The target is a lipocalin-like domain-containing protein from Acetobacteraceae.

Target sequence: MKEKMIGIWRLVQVTARDPEGRIIPSEFGPTPIGTVQFDAERMMAALGDSRPPAAGETRFWVAYTGVWDFDGTVLSTRVDAAHPANRIGTDQVRQVRFEGARVVLQPPLRMVKGVVNHLELAWEKVG

Starting minibinder sequence: MEELSEEELEEMIVRQLAPWIRAMPPELRRPELFRAYVREYAEDAGFDEEFVERVFERLMRELRR

Folding the sequences together gives this model.
């Protein structure tokens, strides 16, 4: 189970949908970038928007590390370092689906600026 | 703008999460994961752990119906 996740993965797509299934803009923008790495015990991820931010704003990005587990469907990480820092000490839970050479990670529902988001992040293995 | 009472906000979160959880595969409908779902739903609002626990308890009652 865990062996399928071990390696280095590149973020290739983020899809955000509203509760009616309509595609909506994500915080990661149209050209997201990111890397996640899993070894036998720990994972680390950094990902964000590749675009320059609007004047007066900062570029959207997130990162976290921690000890992870995977049972074939549920990926969980006990976070011990993060940006933004409010994730430190939490468990991050993602549903996992394999699609050919891609793995799709789906976080729980999130409220973002008053809009409920269903996110899927697609990753391709690069090493 | 009129603010929701704390109870109204808790009920709203449950109303959003319960049907989503019911639609999940069984592996994701395990109660030990539900607090993480509540935390992530409201992550940007910065609710404390007491609020998360109250929402979790309401969610469990709703899912048993």
């Amino acid at each position: 189970m865990k062996e399928k996740m071990i390696g280095i993965w590149r973020l290739v797509q983020v899809t955000a949908r509203d509760p009616e299934g309509r595609i909506i803009p994500s915080e990661f923008g149209p050209t997201p970038i990111g890397t996640v790495q899993f070894d036998a015990e720990r994972m680390m991820a950094a990902l964000g928007d590749s675009r320059p931010p609007a004047a007066g704003e900062t570029r959207f990005w997130v990162a976290y590390t921690g000890v992870w587990d995977f049972d074939g469907t549920v990926l969980s990480t006990r976070v011990d370092a993060a940006h933004p820092a409010n994730r430190i000490g939490t468990d991050q839970v993602r549903q996992v689906r394999f699609e050919g050479a891609r793995v799709v990670l789906q976080p729980p529902l999130r409220m973002v600026k008053g809009v409920v988001n269903h996110l899927e992040l697609a990753w391709e293995k690069v090493g | 703008m009129e603010e929701l009472s704390e109870e109204e906000l808790e009920e709203m979160i449950v109303r959003q999460l319960a049907p989503w959880i019911r639609a999940m595969p069984p592996e994701l409908r395990r109660p030990e994961l539900f607090r993480a779902y509540v935390r992530e739903y409201a992550e940007d609002a910065g609710f404390d752990e007491e609020f998360v626990e109250r929402v979790f308890e309401r969610l469990m009652r709703e899912l048993r119906r």

Every complex here is a computed model, and every binding outcome is a prediction rather than a measurement.

We begin with glutamate in place of Asp44, in the binder's second helix, where the aspartate forms a salt bridge with the target's Arg110. The variant ranks about the same, so the starting design remains the running best. The longer side chain reaches target Val112 and Lys113 and hydrogen-bonds to the Lys113 backbone, but the salt bridge goes, as do contacts with target Thr73. The gains and losses may simply cancel.

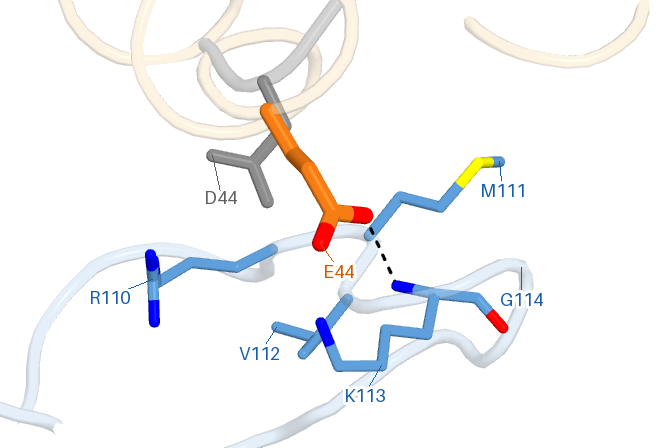
Glutamate (orange) in place of Asp44 (gray), with target residues Arg110 through Gly114 in blue. Here and below, any dashes link polar atoms that lie close in one sampled model; only those that persist from model to model count as bonds in the text.

Next come alanine in place of Arg30 and arginine in place of Glu43. Arg30, in the binder's loop, pairs with target Asp71, while Glu43, in the second helix, pairs with target Arg87 and Arg110. This design ranks worse and is dropped, with no reliable placement on the target. Either lost pairing could be responsible, as could a positive charge facing arginines.

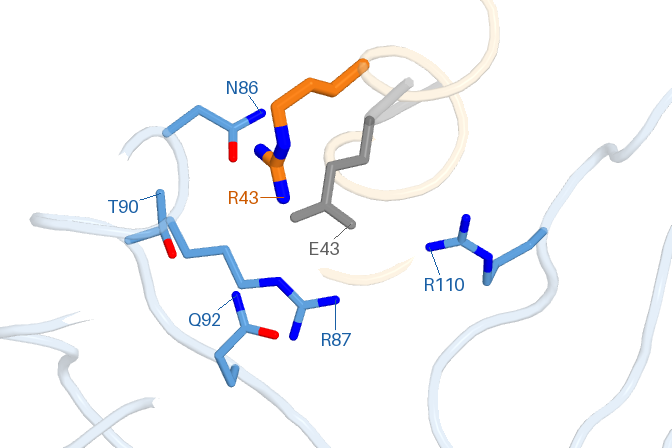
Arginine in place of Glu43, with target Asn86, Arg87 and Arg110.

Now take phenylalanine in place of Glu2, near the start of the binder chain, where there is no lasting target contact. The ranking hardly moves, and the swap is not kept. The modelled binding position is uncertain, so contacts tell us nothing here.

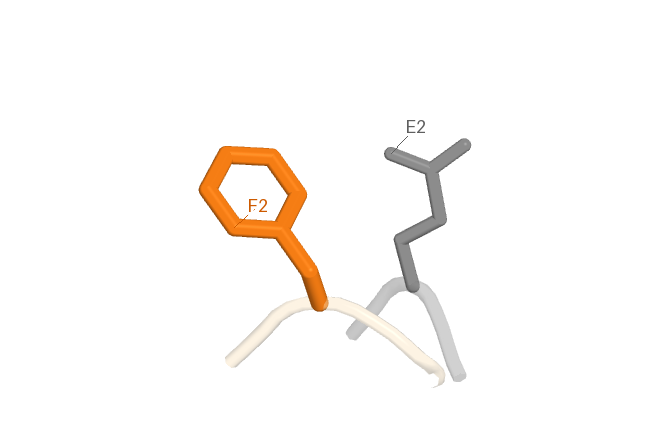
Phenylalanine in place of Glu2, with no target residue near enough to show.

In the second helix, we have tryptophan in place of Tyr37 and methionine in place of Glu40. Both original residues rest against target Pro108, and Glu40 also forms salt bridges with target Arg94 and Arg110. The pair is predicted to diminish binding, and the complex is poorly defined. Lost charge pairing and crowding by the larger ring are both plausible causes.

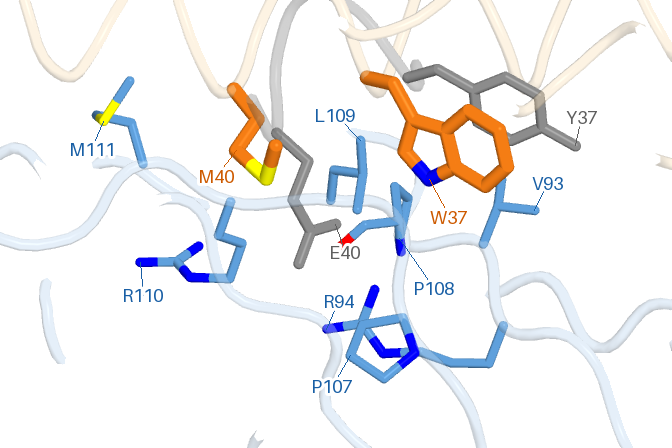
Tryptophan in place of Tyr37 and methionine in place of Glu40, overlaid on the earlier design's pose, with target Arg94, Pro108 and Arg110.

What about tryptophan in place of Tyr41? This second-helix tyrosine lies against target Leu109, Met111 and Val116, and its backbone hydrogen-bonds to that of Met111. The variant scores below the running best and has no dependable binding position. The double ring may be too bulky for this hydrophobic patch.

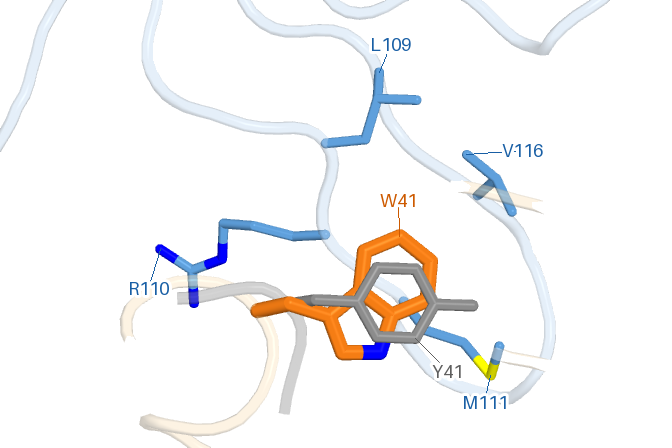
Tryptophan in place of Tyr41, with target Leu109, Met111 and Val116.

Still on the starting design, we try serine in place of the binder's Glu27, a loop residue touching target Thr73. The prediction is essentially unchanged, and the swap is left behind. Serine only grazes Thr73, while binder Arg39 picks up target Thr90. The glutamate's contact seems dispensable.

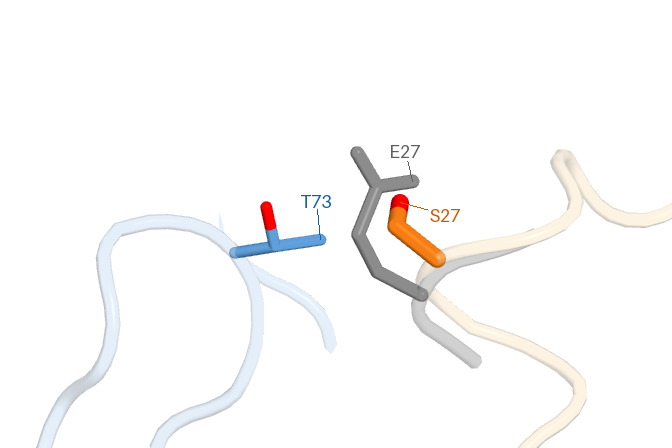
Serine in place of binder Glu27, beside target Thr73.

The next step puts glutamate in place of Arg30, the loop's salt-bridge partner for target Asp71. It comes out behind in the prediction, and where it would sit is unclear. A likely explanation is that an attraction has become a repulsion between two acidic side chains.

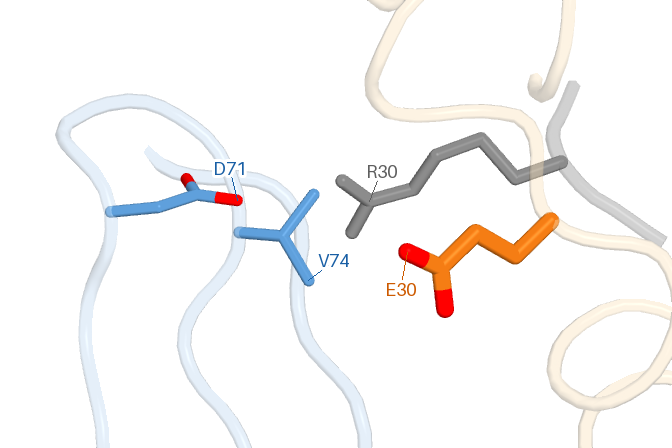
Glutamate in place of Arg30, with target Asp71 and Val74.

In the first helix, consider valine in place of Trp20, whose ring covers target Pro108 and Leu109. This swap is expected to reduce affinity. No trustworthy arrangement emerges, but valine is probably too small to cover the same nonpolar surface, and it is also less comfortable in a helix.

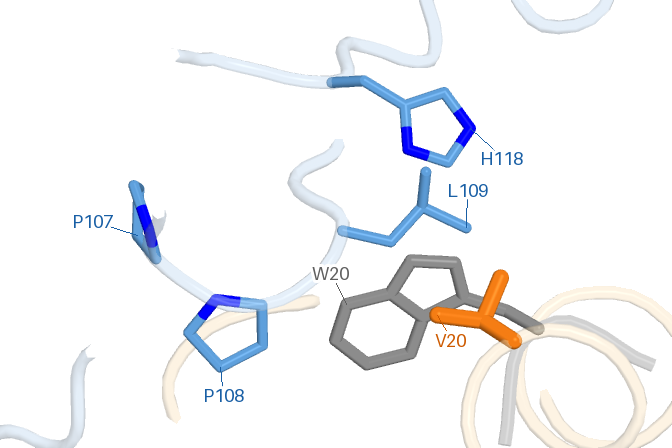
Valine in place of Trp20, with target Pro107, Pro108, Leu109 and His118.

Then we pair methionine in place of Gln16 with serine in place of Glu27. The first-helix glutamine touches target Val116, and the glutamate touches target Thr73. The pair ranks worse, without a well-defined complex. Since the serine alone was neutral, suspicion falls on methionine, though the contacts offer no reason.

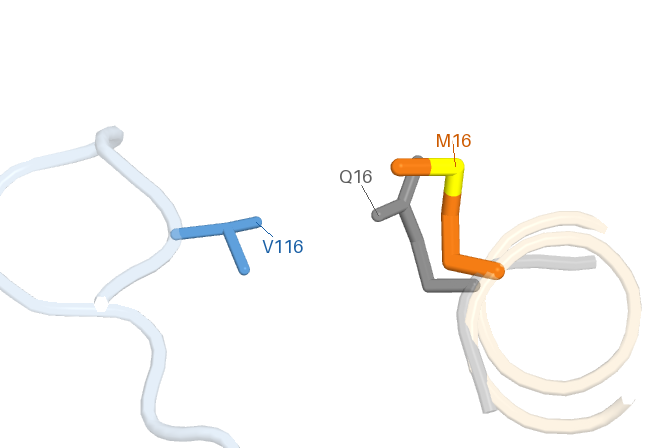
Methionine in place of Gln16, overlaid on the earlier design's pose, with target Val116.

Back in the second helix, methionine in place of Tyr37 accompanies tryptophan in place of Tyr41. The former tyrosine contacts target Pro108, and the latter Leu109, Met111 and Val116. The result scores below the running best and cannot be placed with confidence. Tryptophan was already unfavorable alone, so we learn little about methionine.

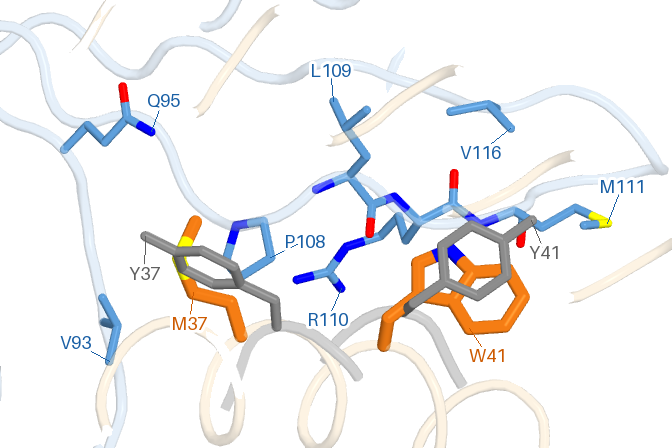
Methionine in place of Tyr37 and tryptophan in place of Tyr41, with target Pro108, Leu109, Met111 and Val116.

Four swaps now arrive together: glutamine in place of Trp20, serine in place of Glu27, phenylalanine in place of Tyr41 and threonine in place of Gly46. Trp20 and Tyr41 meet the patch around target Leu109, Glu27 meets target Thr73, and Gly46, in a loop, has no steady partner. The combination is predicted to diminish binding, and its geometry is uncertain. Losing the tryptophan ring is a reasonable suspect, but the effects cannot be separated.

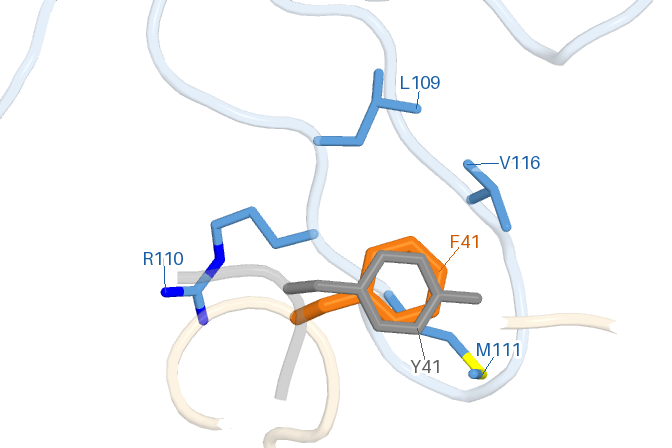
Phenylalanine in place of Tyr41, with target Leu109, Met111 and Val116.

Another step combines valine in place of Trp20 with isoleucine in place of Ala36. The tryptophan lies on target Pro108 and Leu109, while the second-helix alanine just brushes target Asp91 and Val93. This comes out behind in the prediction, with no clear binding position. Extra bulk at position 36 apparently fails to make up for the missing ring.

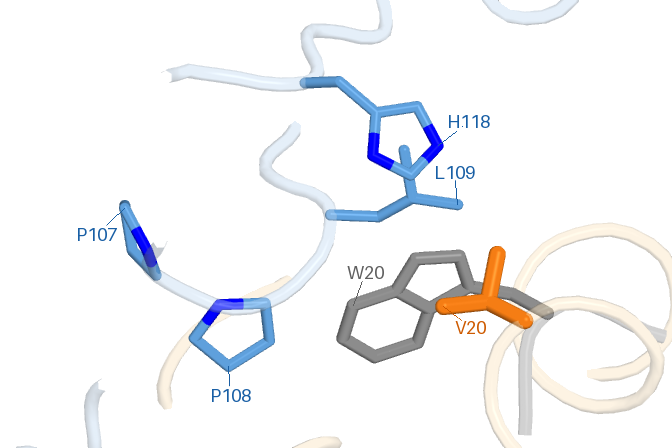
Valine in place of Trp20, with target Pro108 and Leu109.

Now we try isoleucine in place of Gln16, the first helix's contact with target Val116. It ranks level with the running best and is not adopted. Isoleucine only skims target Leu109 and Val116. Elsewhere, binder Arg39 gains target Thr90, while binder Leu28 loses Val74 and binder Asp44 loses Arg110. Hydrophobicity alone seems to buy nothing at position 16.

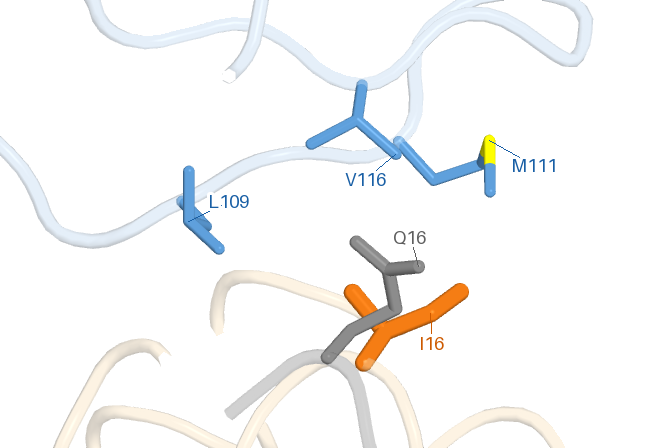
Isoleucine in place of Gln16, with target Leu109, Met111 and Val116.

Next are lysine in place of Glu27, which touches target Thr73, and glutamine in place of Glu43, which pairs with target Arg87 and Arg110. The prediction is about even, so we keep the starting design. Lysine hydrogen-bonds to the backbone of target Asp71, residue 43 makes a backbone hydrogen bond with target Asn86, and binder Arg39 meets target Thr90. These may offset the lost salt bridges.

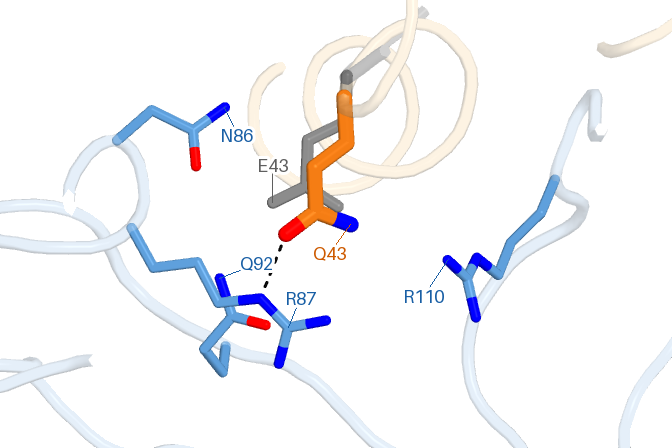
Glutamine in place of Glu43, with target Asn86, Arg87 and Arg110.

The following step brings lysine in place of Ala23, serine in place of Glu27, arginine in place of Glu32 and glutamate in place of Asp44. Ala23 and Glu32, in the first and second helices, have no steady target partners; Glu27 touches target Thr73, and Asp44 pairs with target Arg110. This design ranks better and becomes the running best, carrying all four swaps forward.

Glu44 again reaches target Val112 and Lys113 and bonds to the latter's backbone, while Ser27 makes only glancing contacts. Binder Tyr41 gains a backbone hydrogen bond with target Leu109, and binder Leu33 loses target Val74. Lys23 and Arg32 make no lasting contact, though they might help through overall charge or helix stability. No single swap can claim the credit.

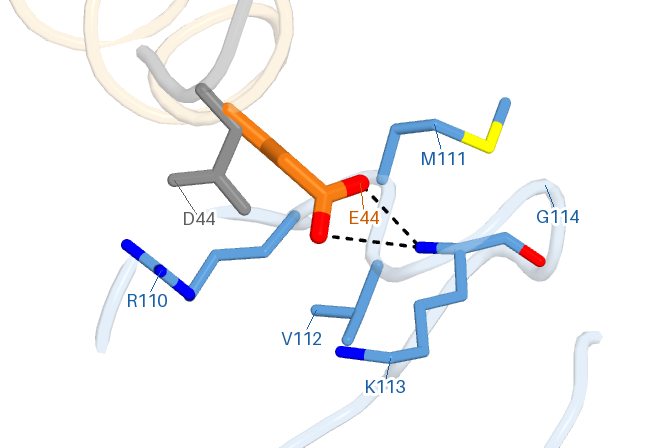
Glutamate in place of Asp44, with target Arg110, Val112 and Lys113.

On that design we put leucine in place of Met24, a loop residue in faint contact with target Gln95. The swap is predicted to boost binding and is kept. Leucine's own contact is just as faint, but its binder neighbor Pro25 now settles against Gln95. The benefit may be indirect, through the shape of the loop.

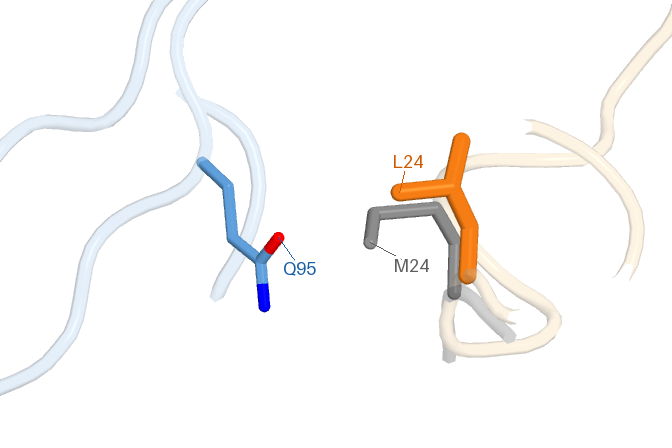
Leucine in place of Met24, with target Gln95.

Now comes phenylalanine in place of Tyr41, on its own, at the patch formed by target Leu109, Met111 and Val116. It comes out ahead in the prediction and joins the running best. The ring keeps those contacts, the backbone hydrogen-bonds with Leu109 and Met111, and binder Met12 now reaches Met111. Shedding the hydroxyl probably suits this nonpolar site, a benefit that accompanying swaps may have masked earlier.

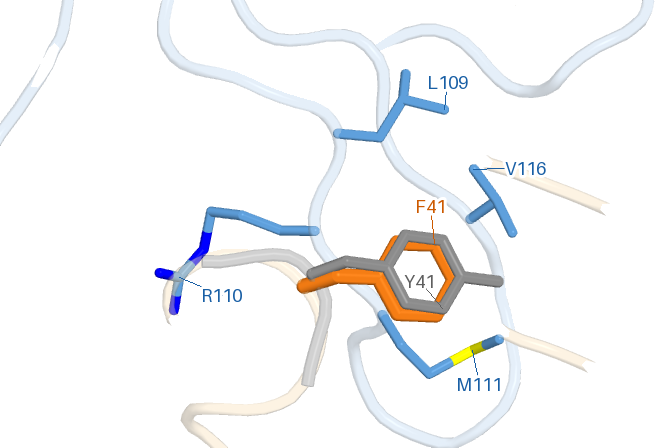
Phenylalanine in place of Tyr41, with target Leu109, Arg110, Met111 and Val116.

Then we try tyrosine in place of Glu43, the salt-bridge partner of target Arg87 and Arg110. The variant scores below the running best, so glutamate stays. Tyrosine lies against target Pro84 and both arginines, binder Glu40 gains a salt bridge to Arg87, and binder Phe41 touches Arg110. The added contacts apparently do not repay the charge pairing lost at position 43.

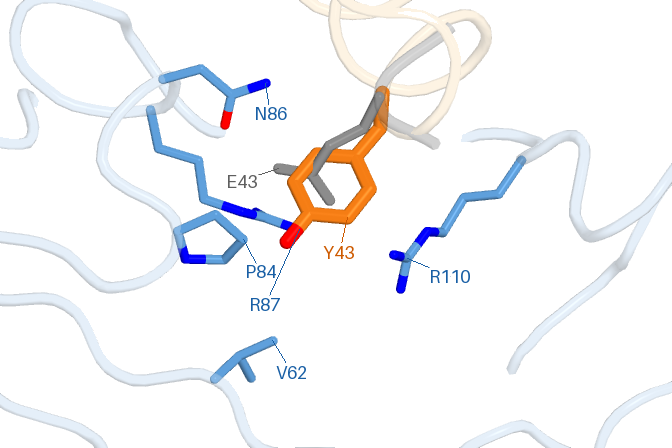
Tyrosine in place of Glu43, with target Pro84, Arg87 and Arg110.

Consider phenylalanine in place of Glu2 together with phenylalanine in place of Leu33. Glu2 has no steady partner, and Leu33, in the second helix, touches target Val93. The pair is expected to enhance affinity, and both swaps are kept. Phe33 spans target Val74 and Val93, and binder Pro25 gains target Thr73. Phe2 makes no lasting contact and was neutral in the starting design, so Phe33 is the likelier contributor, though it is never tested alone.

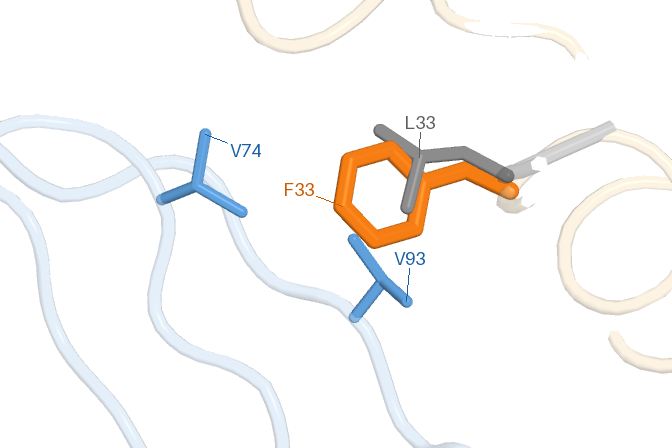
Phenylalanine in place of Leu33, with target Val74 and Val93.

That design is the overall best, and it ranks far better than the start, with a confidently predicted interface. It carries Phe2, Lys23, Leu24, Ser27, Arg32, Phe33, Phe41 and Glu44.

Final sequence: MFELSEEELEEMIVRQLAPWIRKLPPSLRRPRFFRAYVREFAEEAGFDEEFVERVFERLMRELRR

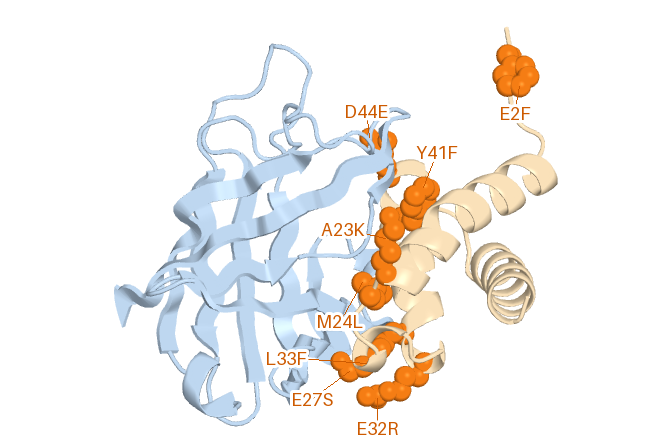
The whole final complex, with the target pale blue, the binder pale orange and side chains that differ from the start as orange spheres.

So what does this target want? The predictions favor hydrophobic cover over its Pro108, Leu109, Met111 and Val116, supplied by binder Trp20, Tyr37 and Phe41, with Met12, Gln16 and Leu17 alongside. At the neighboring surface of target Thr73, Val74, Val93 and Gln95, they favor binder Pro25, Leu28 and probably Phe33, with leucine at position 24 in support.

Around those patches, the predictions favor complementary charges: binder Arg30 where it can face target Asp71, although that bridge is not evident in the final model, Glu40 for target Arg94, and Glu43 for target Arg87 and Arg110. Binder position 27 is tolerant, and position 44 accepts either acid, though Glu44 ends up near the like charge of the target's own Glu27. The predictions argue against shrinking Trp20, enlarging position 41 to tryptophan, reversing the charge at 30, or trading the salt bridges at 43 for an aromatic ring.